The target is a dodecin domain-containing protein.

Target sequence: MAIVKTSDIVGSSPKGWEDAVRAAVERASRTLIGLQEVEVTRLNAKIEGGNIVEYRAHVKIHFLLDEELPLHE

Starting minibinder sequence: SRIKFRLPPPGDVDLEGEGLTPEELERLIRIFEEQLKELPDSTTFDEEQREAFAAFLKATIEALKEALERAS

Structure prediction before any mutation:
């Protein structure tokens, strides 16, 4: 039986929203196993003096929990 | 082994900052137009996902142009 859990992560990038999402997924991949879906719930940007200084992507990561490890040989 | 992606509806973008001058609105429009031109070079997302980002950028540009028109 597989259980799906979610985690909320904010990705950040000076380049654009696409890169902000990529950064969030990369970060999640370092600590979570069984990533199934990335749901982007919000995109925003921080503006200073008419320049975008930070792109942010708010993502909900859907991942599987491993209920049982493989058998020992 | 492709992770499934979902994006929010186009045109719902929050820009953090105080009220923008016409000059700042013009600059933001140019920035987003440039990003729209460069989007086909995506390395993370497939074509469907890039189309969703493009729709998002286009909606944002349109909203900024409308704000610029009102501010002028």
């Amino acid at each position: 039986m597989a259980i799906v859990k979610t985690s909320d992560i904010v990705g950040s990038s000076p380049k654009g929203w696409e890169d902000a999402v990529r950064a969030a997924v990369e970060r999640a991949s370092r600590t979570l196993i069984g990533l199934q879906e990335v749901e982007v719930t919000r995109l925003n940007a921080k503006i200073e003096g008419g320049n975008i200084v930070e792109y942010r992507a708010h993502v909900k990561i859907h991942f599987l929990l491993d209920e049982e490890l493989p058998l020992h040989e | 082994s492709r992770i499934k992606f979902r994006l929010p509806p186009p045109g719902d973008v929050d820009l953090e900052g105080e009220g923008l001058t016409p000059e700042e609105l013009e600059r933001l429009i140019r920035i987003f137009e440039e990003q729209l031109k460069e989007l086909p070079d995506s390395t993370t997302f497939d074509e469907e996902q890039r189309e969703a980002f493009a729709a998002f950028l286009k909606a944002t540009i349109e909203a900024l142009k409308e704000a610029l028109e009102r501010a002028s």

All structures and binding effects described here are computed, and none is measured.

The binder's Arg6 sits on its first strand and forms salt bridges with target Glu37 and Glu39. Is Arg6→His expected to weaken binding?

Result: No, comparable binding is expected, and the starting sequence remains the working design. Histidine loses both salt bridges but hydrogen-bonds to target Glu37 and keeps the backbone bonds to Val38 and Val40. Strand pairing may matter more here than charge.

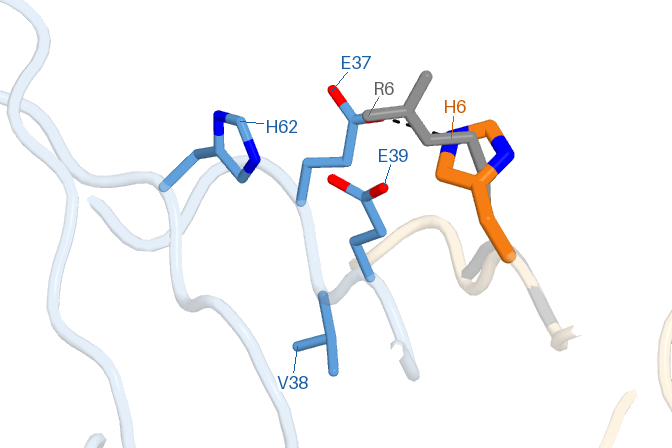
Arg6→His beside target Glu37 and Glu39, with the old side chain gray, the new one orange and target residues blue. These views use one predicted model apiece and draw its polar contacts as dashes; the text follows the consensus of the predictions, so the two can differ.

On that strand, Phe5 rests against target Val21, Val25 and Val38, while Gln35 in the binder's first helix hydrogen-bonds to target Tyr55. With Phe5→Ile + Gln35→His, would the modelled complex be more or less stable?

Result: More stable, by prediction, and this becomes the working design. His35 preserves the bond to target Tyr55, while Ile5 only grazes nearby valines. These contacts do not explain the gain, and neither replacement can be credited alone.

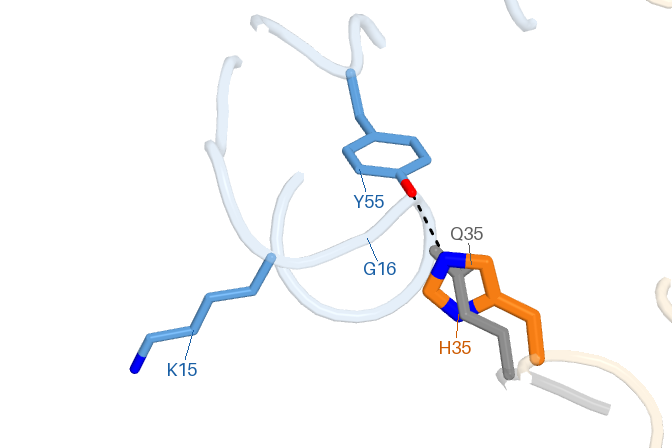
Gln35→His near target Lys15, Gly16 and Tyr55.

The binder's loop residue Gly17 brushes target Ile47, and its helical Leu28 lies against target Ile47, Gly50 and Ile52. Is Gly17→Arg + Leu28→Arg predicted to bind more strongly?

Result: No, it appears comparable in the prediction and is set aside. Arg17 finds no lasting partner, while Arg28 still meets target Ile47, perhaps using its hydrocarbon stem in place of leucine.

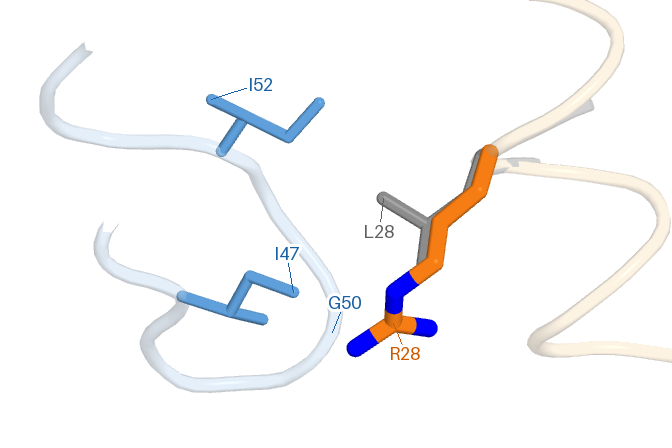
Leu28→Arg beside target Ile47, Gly50 and Ile52.

Just before the binder's first strand, Ile3 touches target Leu35. Is weaker binding predicted for Ile3→Tyr?

Result: No, similar binding is predicted, so isoleucine stays. The larger ring reaches target Val25, Gln36 and Val38 as well as Leu35, suggesting that extra contact at this end adds little.

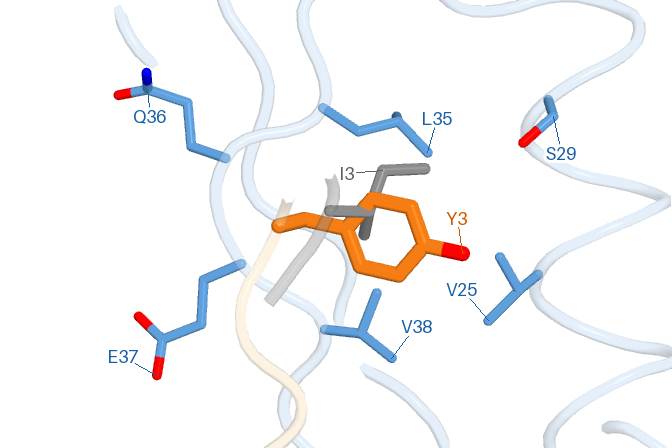
Ile3→Tyr among target Val25, Leu35, Gln36 and Val38.

Binder Ile3 thus still touches target Leu35, while Glu24 in the first helix lies against target Gly49 and Gly50. Would Ile3→Pro + Glu24→Asp make the computed complex more or less stable?

Result: About equally stable in the prediction, and neither is kept. Pro3 contacts target Leu35 and Val38, and the shorter Asp24 still reaches target Gly50. Both positions seem to allow some variation.

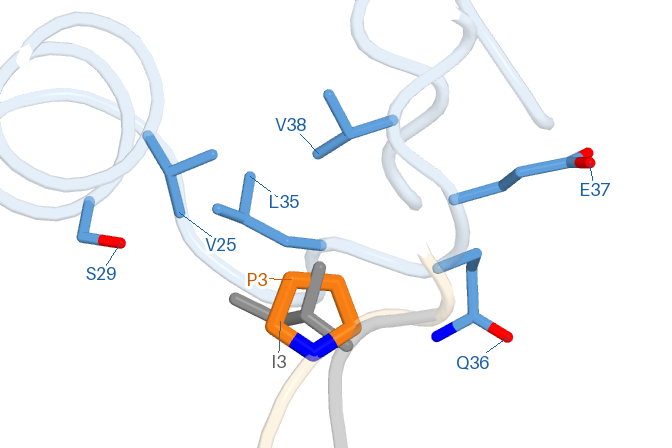
Ile3→Pro near target Leu35 and Val38.

The binder's Ile5 skims target Val21, Val38 and Val40, and its Arg6 supplies both salt bridges and backbone pairing. Is the Ile5→His + Arg6→Tyr mutant predicted to bind more strongly?

Result: No, it is predicted to bind more weakly and is dropped. His5 makes only glancing contact. Tyr6 leans on target Val38 and Val40 without the backbone bonds or salt bridges, and binder Leu7 and Pro8 lose hold of target Val40. Since histidine at position 6 is tolerated without salt bridges, disrupted pairing is the likelier cause, though either replacement could bring it about.

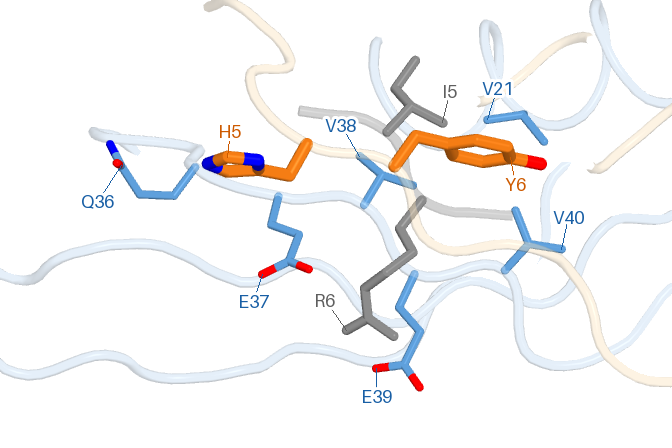
Ile5→His + Arg6→Tyr along target Glu37, Val38, Glu39 and Val40.

In the binder's second helix, Phe56 sits against target Leu43. Is Phe56→His expected to bind less well?

Result: No, better binding is expected, and His56 joins the working design. It keeps the contact with target Leu43, which binder Val13 now also reaches, while binder His35 switches from target Tyr55 to Glu18. The smaller, more polar ring may let its neighbours settle more favorably.

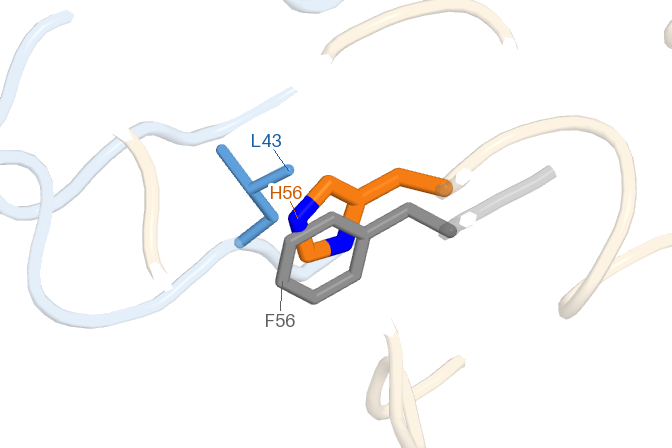
Phe56→His beside target Leu43.

Glu16, on the binder's second strand, forms salt bridges with target Arg42 and Arg56, a hydrogen bond with Asn44, and backbone bonds with Ala45 and Ile47. Binder Glu24 rests on target Gly49 and Gly50. With Glu16→Asn + Glu24→Gln, would the modelled complex gain or lose stability?

Result: It is predicted to be far less stable, and both glutamates stay. Gln24 retains its contacts, but Asn16 loses the whole network and merely grazes target Ile47. That points to position 16, although this pair does not isolate it.

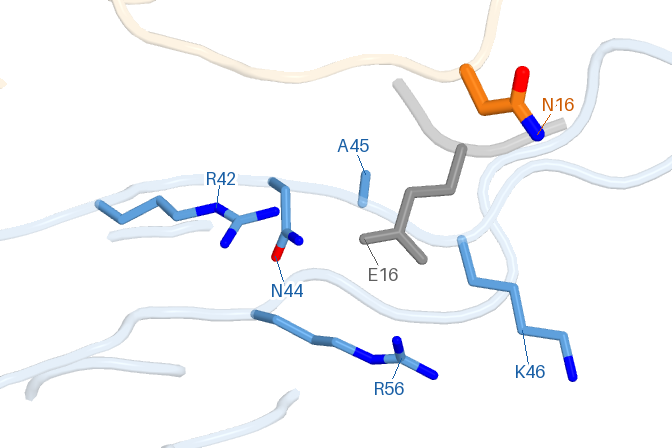
Glu16→Asn near target Arg42, Asn44, Ala45 and Arg56.

In the binder's first helix, Arg27 hydrogen-bonds to target Asn51 and the Gly50 backbone. In the following loop, Leu39 touches target Glu18. Is Arg27→Ser + Leu39→Pro predicted to strengthen binding?

Result: No, predicted binding is comparable, and the pair is not adopted. Ser27 still bonds to target Gly50. Pro39 has no persistent contact, but binder Pro40 now meets target Glu18, possibly compensating.

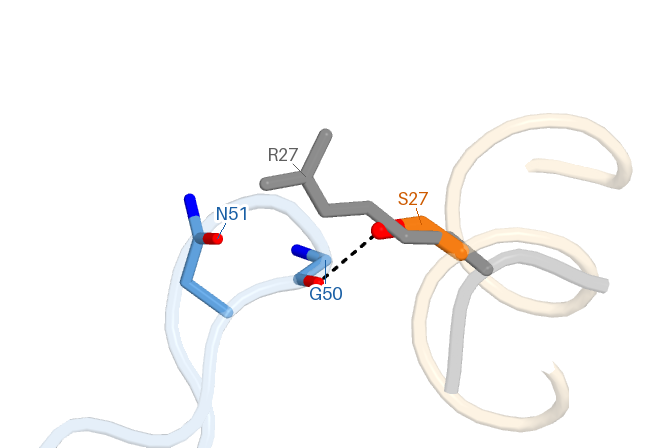
Arg27→Ser beside target Gly50 and Asn51.

Asp14, on the binder's second strand, makes a salt bridge with target Arg42 and pairs with the Ala45 backbone. Binder Leu28 covers target Ile47, Gly50, Asn51 and Ile52. Is weaker binding expected from Asp14→Glu + Leu28→Asn?

Result: Yes, much weaker binding is expected, and the mutant is discarded. Glu14 keeps both interactions. Asn28 bonds to the target's Gly50 backbone and touches Ile52 but leaves Ile47. Losing that nonpolar contact, which even arginine retains, may be costly, though the longer acid could contribute.

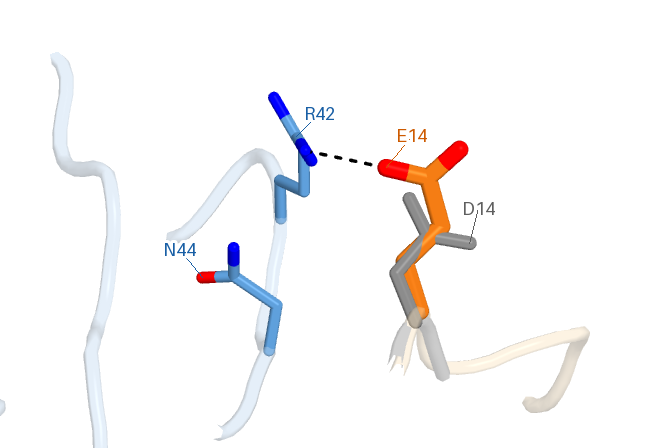
Asp14→Glu near target Arg42 and Asn44.

The side chain of binder Glu16 reaches target Arg42, Asn44 and Arg56. If Glu16→Asp goes in alone, is the computed complex more or less stable?

Result: Less stable, by prediction, so glutamate stays. Asp16 preserves the backbone pairing but loses the salt bridges and the bond to target Asn44. With the charge unchanged, the likely problem is a side chain one carbon too short.

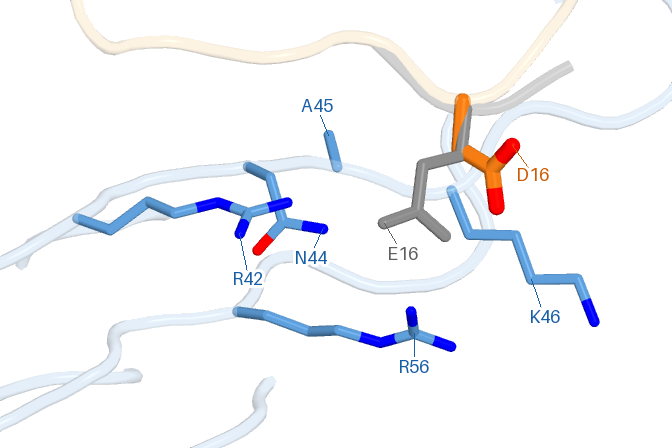
Glu16→Asp near target Arg42, Asn44 and Arg56.

Binder Asp14 pairs its charge with target Arg42, and binder His35 hydrogen-bonds to target Glu18. Is Asp14→Gly + His35→Gln predicted to bind more strongly?

Result: No, it is predicted to bind far more weakly and is not kept. Gly14 makes backbone bonds to target Leu43 and Ala45 but cannot form the salt bridge. Gln35 bonds to target Tyr55 and the Lys15 backbone. Lost charge and a floppier strand are plausible causes, but the reversal at position 35 may also count.

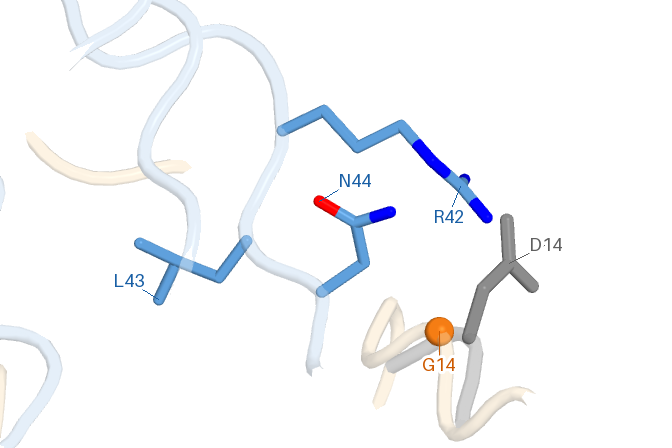
Asp14→Gly beside target Arg42, Leu43 and Asn44.

Back on the binder's first strand, Lys4 pairs with the backbone of target Val38, and Ile5 rests against that same valine. Is Lys4→Arg + Ile5→Leu expected to bind less well?

Result: No, far better binding is expected, and this becomes the working design. Arg4 keeps the pairing and adds contact with target Glu37, while Leu5 stays on target Val38. Binder Ile3 and Pro8 gain contacts with target Val38 and Leu43, respectively. The strand may fit more snugly, but the two contributions cannot be separated.

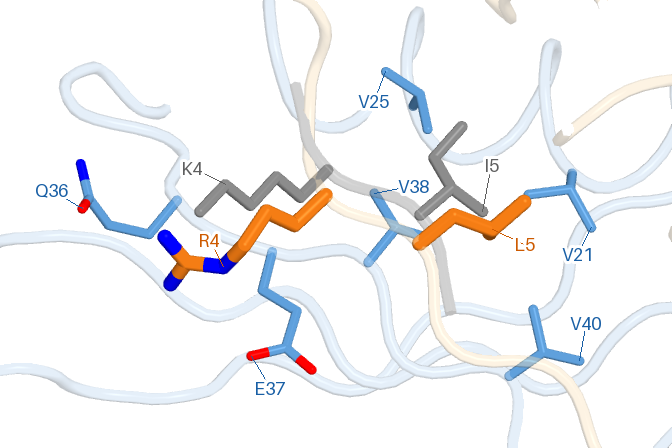
Lys4→Arg + Ile5→Leu near target Val21, Glu37 and Val38.

Binder Ile3 now touches target Leu35, Glu37 and Val38, whereas Pro10, in the loop between the binder's strands, has no lasting target contact. Would Ile3→Val + Pro10→Gln raise or lower the modelled stability?

Result: Predicted stability falls sharply, and the pair is rejected. Val3 loses target Val38, and Gln10 finds no partner. Binder Pro8 also leaves target Leu43, so the disturbance may extend along the loop.

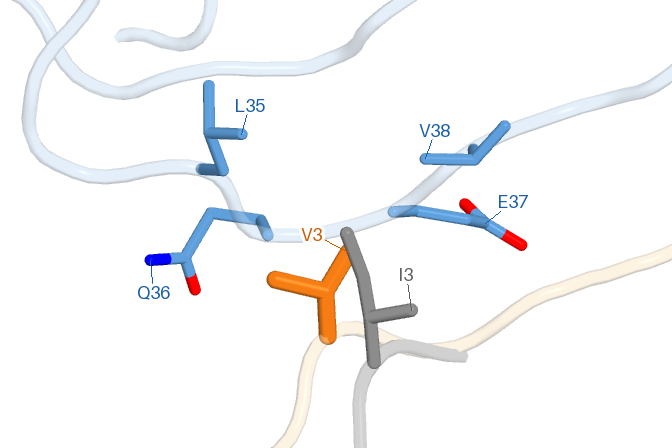
Ile3→Val beside target Leu35, Glu37 and Val38.

Binder Pro10 makes no steady contact with the target. Is Pro10→Gln alone predicted to bind more strongly?

Result: No, it is predicted to bind much more weakly, so proline stays. Gln10 is likewise unengaged, while binder Pro40 loses target Lys15 and binder Arg50 loses its salt bridge to target Glu18. Proline's rigid ring may hold the loop in a useful shape. This replacement could account for the previous mutant's loss.

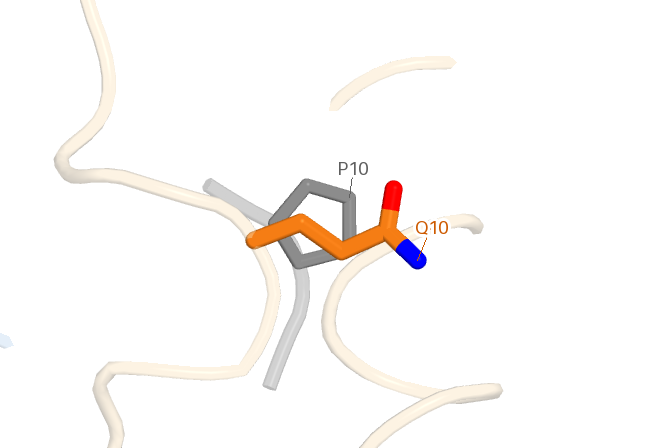
Pro10→Gln, with no target residue near enough to be drawn.

In that loop, binder Pro8 lies against target Val40 and Leu43, while binder Ile3 still meets target Leu35, Glu37 and Val38. Is weaker binding predicted for Ile3→Val + Pro8→Leu?

Result: Yes, far weaker binding is predicted, and the working design stands. Val3 keeps the same partners. Leu8 trades proline's packing for a backbone bond to target Val40 and contact with Thr41, and binder Glu16 loses its bond to target Asn44. An altered loop is a reasonable suspect, though neither replacement is tested alone.

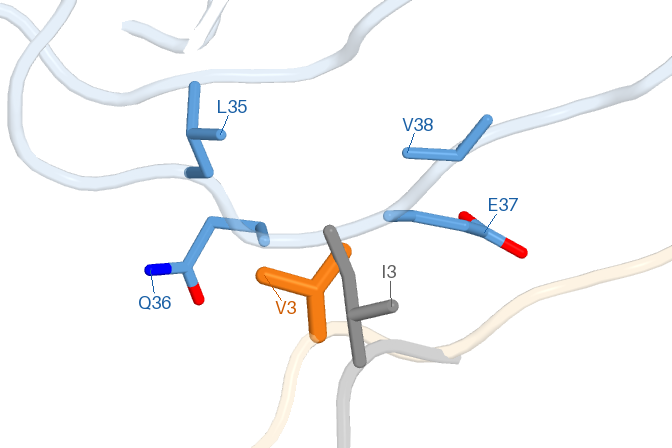
Ile3→Val near target Leu35, Gln36, Glu37 and Val38.

The best design overall carries Lys4→Arg + Phe5→Leu + Gln35→His + Phe56→His and is predicted to bind far better than the start.

Final sequence: SRIRLRLPPPGDVDLEGEGLTPEELERLIRIFEEHLKELPDSTTFDEEQREAFAAHLKATIEALKEALERAS

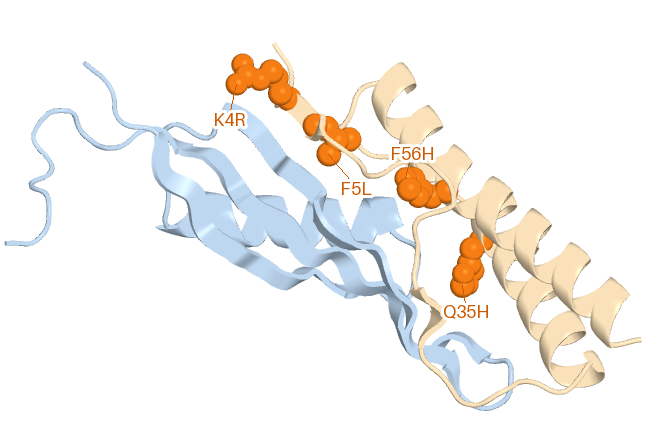
The final complex, with the target pale blue, the binder pale orange and side chains that differ from the start as orange spheres.

For this target, the predictions favor two binder strands paired with its backbone, one at Val38 and Val40, the other at Leu43, Ala45 and Ile47. The first does best with Arg4 and Leu5 together, and accepts arginine or histidine at position 6. The second favors acids facing target Arg42: Asp14, and Glu16 with its full reach.

On the binder's helices, the favored arrangement puts nonpolar Leu28 against target Ile47 and Ile52, His35 by target Tyr55, and histidine in preference to phenylalanine at position 56, by target Leu43. Binder Phe53 and Leu57 cover target Trp17, though neither is varied.

The predictions argue against shortening binder Glu16, breaking the strand pairing or giving up Pro10. Less certainly, they also discourage replacing Pro8 or Asp14, or putting a short polar side chain at position 28.